Nanobody substitutions against a Cro/C1-type helix-turn-helix protein

The target was a Cro/C1-type helix-turn-helix DNA-binding domain-containing protein from Bacillota, possibly a single domain of a longer chain. Its site combined helical surfaces with the adjoining loops and offered hydrophobic side chains, charged groups and exposed backbone.

Target sequence: MVNTRKIRARIVELGLTYEMISGEMKIAKPTISQKINNVRPMRLDEAQKLVQILQIDKKEYAEYFFV

Starting nanobody sequence: EVQLVESGGGLVQPGGSLRLSCAASGFTIGDYAMYWVRQAPGKGLEWVATILAKSGRIYYVDSVKGRFTISRDNAKKSLYLQMNSLRAEDTAVYYCARHIDGSRSLSIDDPEGFYRGQGTLVTVSS

Co-folded model of the target and the binder:
Amino acid sequence: MVNTRKIRARIVELGLTYEMISGEMKIAKPTISQKINNVRPMRLDEAQKLVQILQIDKKEYAEYFFV
Amino acid sequence: EVQLVESGGGLVQPGGSLRLSCAASGFTIGDYAMYWVRQAPGKGLEWVATILAKSGRIYYVDSVKGRFTISRDNAKKSLYLQMNSLRAEDTAVYYCARHIDGSRSLSIDDPEGFYRGQGTLVTVSS
């Protein structure tokens, strides 16, 4: 389970959009939305890419990904 | 008041080049992520390019990588899109955009999430 609220807020804070994340992760835009909203599970390799895109410090991983 | 005014569109042959401009007023252009989006005839909005506020990181949709270059000039309060090696599929109305403060929109095509200008038409045709 991921923290949908914190992830969405971080995306907005950085000025990113689902289109940009979709291109960076090579995952279709609807699927990105589903994974962030806990409709579809996020794999570990996907979470690793997302933390890099969102520039999340390792100290904060639990706040975003362990809810 | 935030205003965005696009210019520089026109008719160009395939393989040609155009430079689009976006004049920004009502905010400091360097403080915001800025976007180029386009709408082809009969199609929805497609995201084209982004330049982020602080880091200045740049992203492009795959179909324009290596052909288009986004840039901004903070002193001139302007955003630019240099379009090279133009193709028929690049034909569209091009808009610049900025996120609306307080919006939580995550999709560039959300009209309540982004300011956009009136657009500038680019036609790539023989």

All complexes were modelled, and the binding outcomes drawn from them were predictions, not measurements. Residues are numbered sequentially along each chain, without an antibody numbering scheme. Each round changed the parent sequence, meaning the best nanobody so far, and was compared with it.

Round 1 substituted T to M at position 50 and I to N at position 108, giving a far poorer predicted binder. In the parent, T50 in CDR2 rested against target M20, while I108 in CDR3 lay against target E19 and hydrogen-bonded to it through the backbone. The variant had no reliable pose, and the round did not separate the two effects.

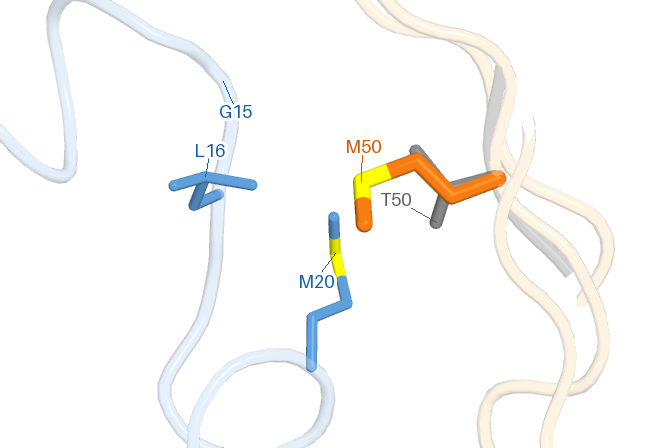
T to M at position 50, overlaid on the parent's pose, with the old side chain gray, the new one orange and target G15, L16 and M20 blue. The close-ups each come from a single predicted structure, whose polar contacts are dashed; a bond that most other predictions lack is treated as absent in the text.

Round 2 paired L to V at position 52 with S to W at position 103, and the modelled interaction became much weaker. L52 in CDR2 had covered target G15 and L16, whereas S103 in CDR3 only grazed target V12. Valine's shorter reach or tryptophan's bulk could have been responsible, but the variant could not be placed with confidence.

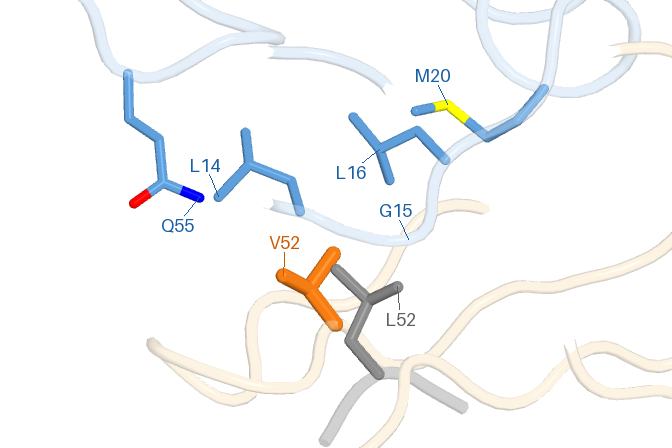
L to V at position 52, near target G15, L16 and M20.

Round 3 made Y to S at position 35 and D to K at position 109, leaving predicted binding about the same. Position 35 in CDR1 lost its hydrogen bond to the backbone of target G15. Position 109 in CDR3 exchanged one like-charged neighbor, target E19, for another, target K29. The pose shifted, and new contacts, including a hydrogen bond from binder S107 to target E19, may have offset lost packing on target L16 and M20. The parent sequence was retained.

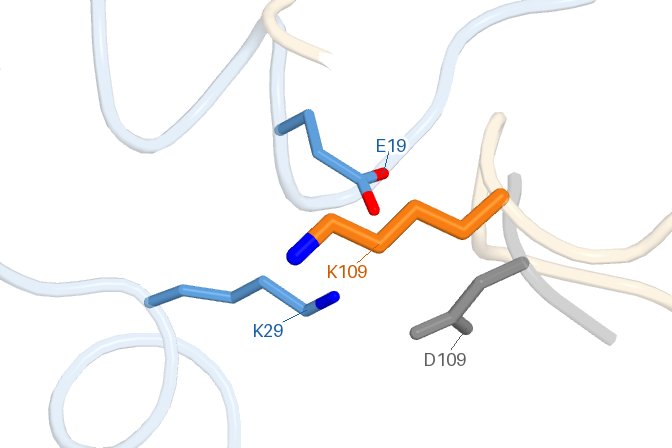
D to K at position 109, with target E19 and K29.

Round 4 combined T to R at position 50 with Y to F at position 59 and was predicted to weaken binding greatly. Both CDR2 residues had touched target M20, and Y59 also met target L16 and E24. A long, charged arginine may have fitted poorly beside the methionine, though no dependable complex was available to show it.

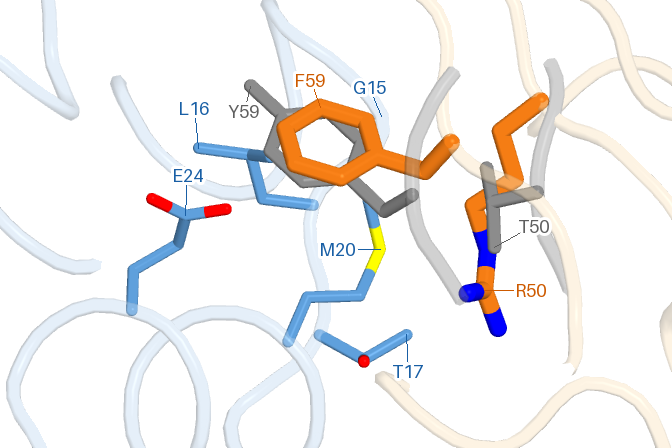
T to R at position 50 and Y to F at position 59, near target L16, M20 and E24.

Round 5 tried A to M at position 33, again with Y to F at position 59, and was far inferior by the score. The small A33 in CDR1 had sat against target G15, where methionine may have lacked room. The pose was uncertain, and loss of the tyrosine hydroxyl remained a possible cause in both this round and the previous one.

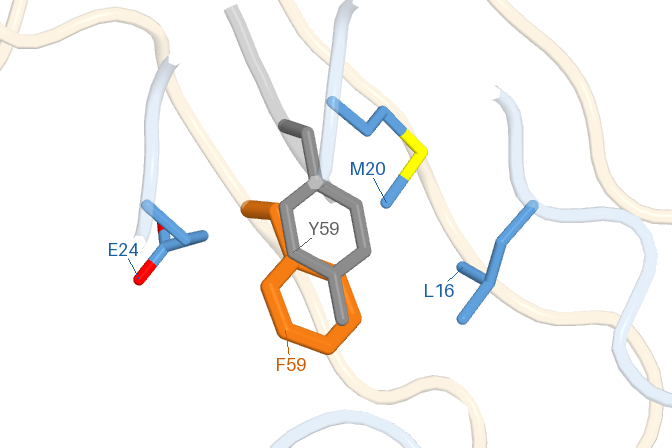
Y to F at position 59, beside target L16, M20 and E24.

Round 6 changed S to Q at position 103 and S to I at position 107, making the nanobody less likely to bind, by the model. S107 in CDR3 had hydrogen-bonded to target K29, which an isoleucine side chain cannot do, while S103 had little contact to lose. Without a trustworthy pose, the cause stayed open.

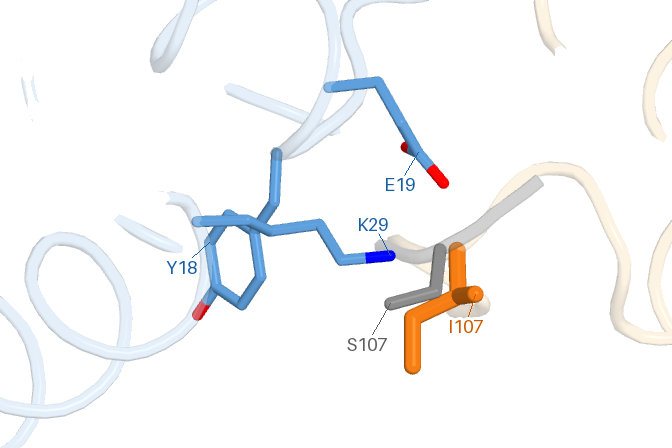
S to I at position 107, with target Y18, E19 and K29.

Round 7 introduced A to K at position 33 and Y to S at position 35, and predicted binding fell sharply. Both original residues had engaged target G15, and the variant found no convincing placement. Since S35 had been tolerated in round 3, suspicion fell on the large, charged lysine, although it was not tested alone.

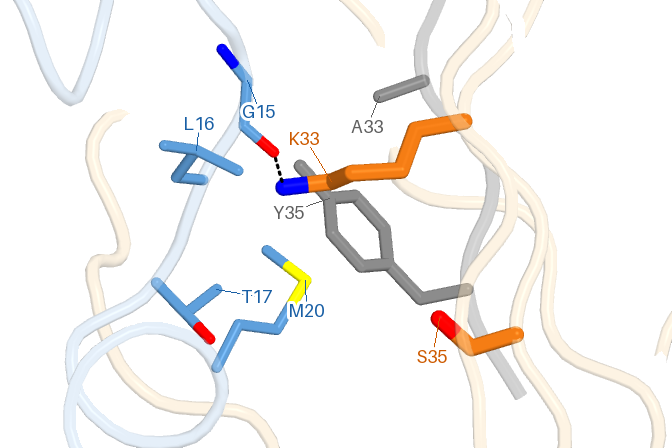
A to K at position 33 and Y to S at position 35, near target G15, L16 and T17.

Round 8 substituted Y to W at position 59 and gave a poorer predicted binder. Tyrosine had fitted against target L16, M20 and E24. The larger indole ring presumably suited that surface less well, but its contacts could not be established.

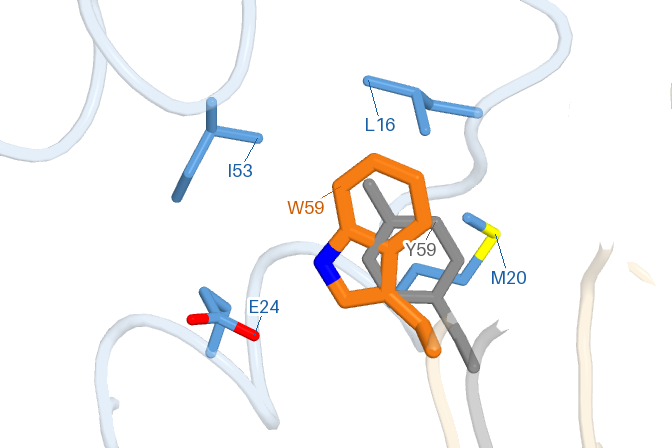
Y to W at position 59, with target L16, M20, E24 and I53.

Round 9 tested I to N at position 108 alone, and the modelled interaction grew much weaker, with no reliable pose. Asparagine could in principle have kept the backbone hydrogen bond to target E19, so the likelier loss was isoleucine's packing against that residue. This substitution alone could have accounted for round 1.

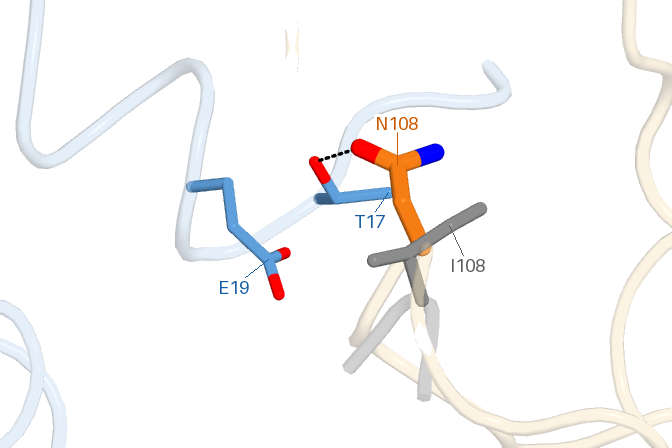
I to N at position 108, beside target T17 and E19.

Round 10 joined L to N at position 106 with I to E at position 108, and the variant was far less likely to bind, by the model. L106 in CDR3 had nestled among target R8, I11, V12 and Y18, with a backbone-to-backbone hydrogen bond to Y18. The new arrangement was unresolved, but a polar amide in that patch and an acid beside target E19 were both plausible liabilities.

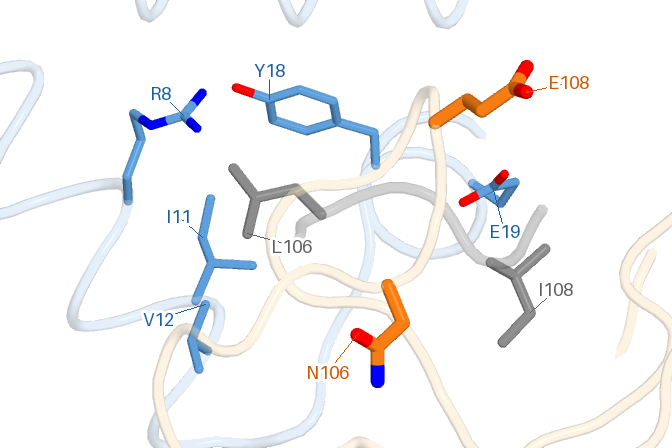
L to N at position 106 and I to E at position 108, overlaid on the parent's pose, with target R8, I11, Y18 and E19.

Round 11 made L to W at position 106, which was predicted to weaken binding severely. No credible pose remained. Tryptophan is hydrophobic too, so the result suggested that the space between target I11 and Y18 restricted size or shape.

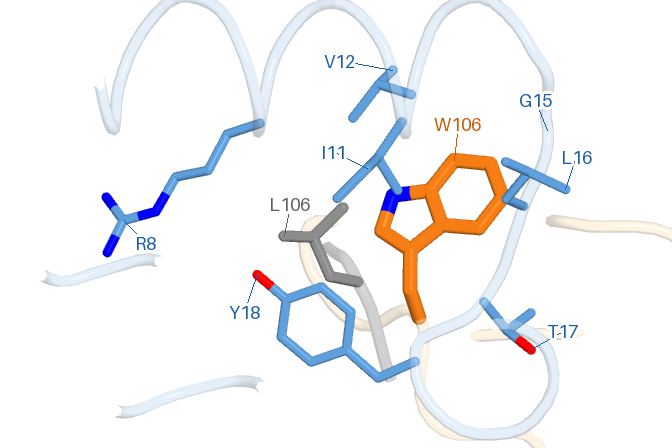
L to W at position 106, among target R8, I11, V12 and Y18.

Round 12 tried L to E at position 106 and produced a much poorer predicted binder, again without a settled pose. Target R8 offered a possible charge partner, but the cost of burying a carboxylate against target I11, V12 and Y18 probably outweighed it.

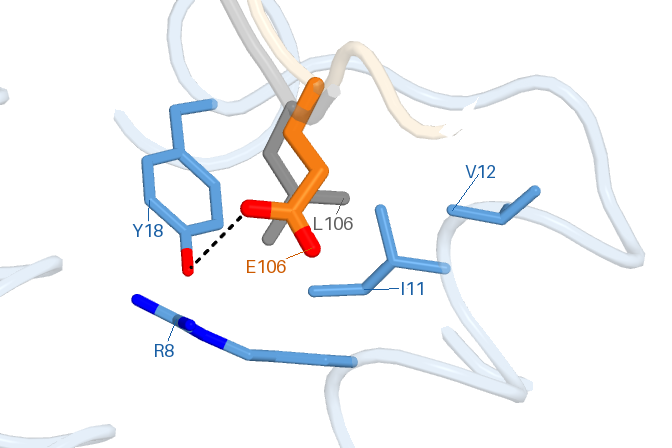
L to E at position 106, among target R8, I11, V12 and Y18.

Round 13 combined Y to G at position 35 with L to W at position 106 and was greatly inferior by the score. Glycine removed the side chain that had bonded to target G15, and the complex was poorly defined. Tryptophan had already caused a large decline alone, so little could be learned about position 35.

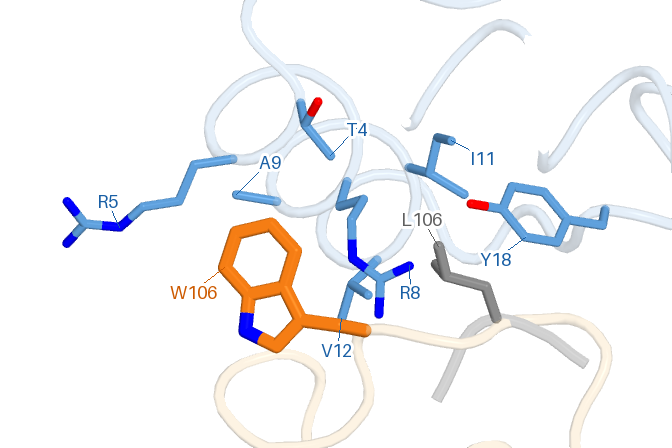
L to W at position 106, overlaid on the parent's pose, near target R8, I11, V12 and Y18.

Round 14 substituted Y to R at position 59, and the modelled interaction became far weaker. Arginine might have paired with target E24, yet no dependable pose emerged. Nonpolar contact with target M20 seemed to matter more here than complementary charge.

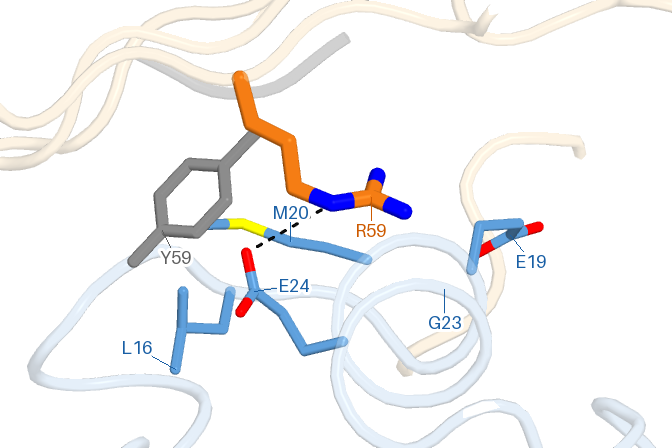
Y to R at position 59, with target L16, M20 and E24.

Round 15 changed L to T at position 106 and S to T at position 107, giving a better predicted binder. T106 kept the backbone bond to target Y18 and the packing on R8, I11 and Y18, lost contact with V12, and added a hydrogen bond to R8. T107 leaned on target Y18, whereas serine had bonded to target K29. Either new contact could have helped, and both substitutions entered the parent sequence.

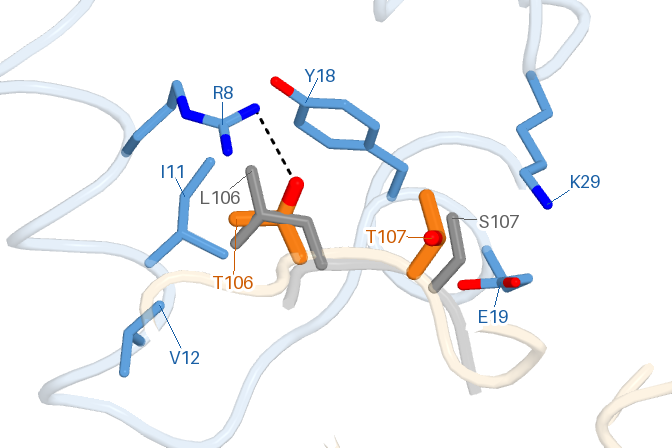
L to T at position 106 and S to T at position 107, near target R8, I11, Y18 and K29.

Round 16 made H to R at position 99 and was predicted to strengthen binding. This CDR3 histidine had scarcely reached target V12. Arginine lay against V12 and hydrogen-bonded to the backbone of target L16, so its length and donor-rich tip probably explained the gain. R99 was carried forward.

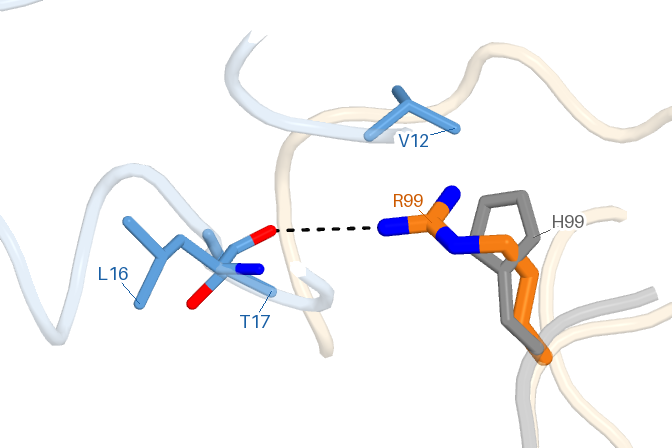
H to R at position 99, with target V12, L16 and T17.

Round 17 paired R to Y at position 99 with R to L at position 104, and the result was far less likely to bind, by the model. Y99 still touched target V12 but lacked the bond to target L16. Position 104 in CDR3 kept its backbone hydrogen bond to target R8, and binder T107 gained contact with target K29. The missing L16 bond was the most visible explanation, although removing R104 could also have contributed. Neither substitution was kept.

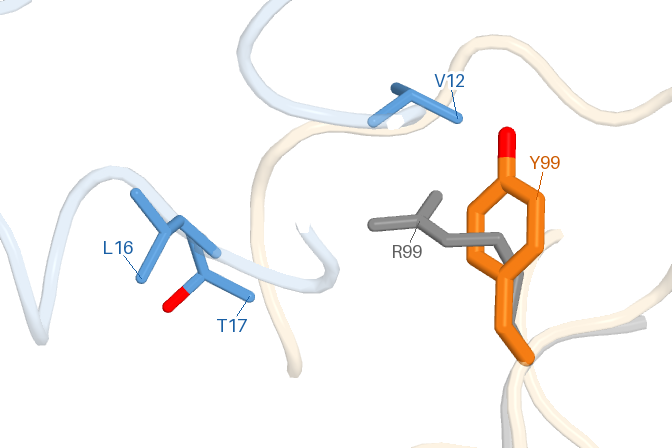
R to Y at position 99, with target V12, L16 and T17.

Round 18 introduced Y to L at position 59 and T to L at position 106, and the modelled interaction became stronger. L59 stayed against target M20 and E24 but no longer reached L16. L106 gave up the hydrogen bond to target R8 and restored contact with target I11, which T106 had by then lost. Elsewhere, binder Y35 gained packing on target M20, while T107 left target Y18 and D109 lost a salt bridge to target K29. Both substitutions were kept. Better hydrophobic fit was a possible reason, but these mixed changes did not single out either one.

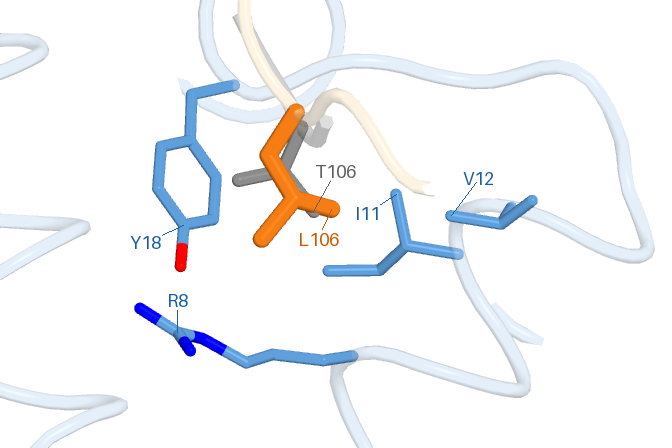
T to L at position 106, among target R8, I11, V12 and Y18.

The round 18 variant was the best overall and a far better predicted binder than the start. It differed by Y to L at position 59, H to R at position 99 and S to T at position 107.

Final nanobody sequence: EVQLVESGGGLVQPGGSLRLSCAASGFTIGDYAMYWVRQAPGKGLEWVATILAKSGRILYVDSVKGRFTISRDNAKKSLYLQMNSLRAEDTAVYYCARRIDGSRSLTIDDPEGFYRGQGTLVTVSS

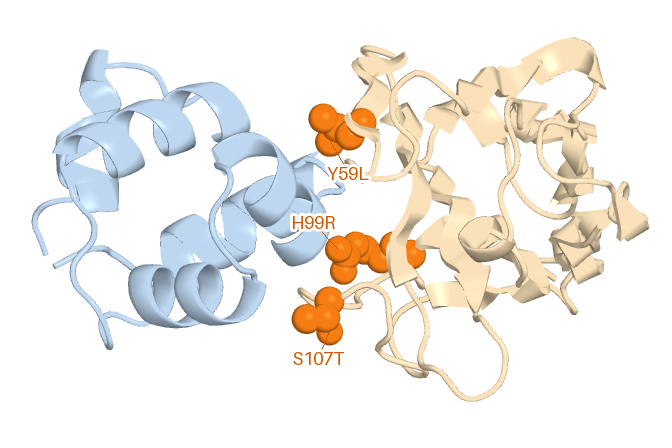
The final complex, with the target pale blue, the binder pale orange and side chains that differ from the start as orange spheres.

The predictions favored a binder that combined compact hydrophobic contacts with hydrogen bonds to the target's exposed backbone. In CDR3, that meant arginine at position 99 to reach target V12 and the L16 backbone, leucine or threonine at 106 against target R8 and Y18, and isoleucine at 108 against target E19. Threonine at 107 was retained, though its own contribution was never isolated. Around target G15, L16 and M20, the confidently modelled final interface used binder Y35, W47, T50, L52 and a medium-sized nonpolar leucine at 59. Binder R57 and D62 added salt bridges to target E24 and K26, respectively, but were never varied.

The predictions disfavored tryptophan or glutamate at binder position 106, asparagine at 108, and tryptophan or arginine at 59. Larger residues at 33 and 50, valine at 52 and tyrosine at 99 also looked risky, though only in paired substitutions. Replacing a hydrophobic contact at 59 or 106 with a charge was predicted to weaken binding even with an opposite charge nearby on the target.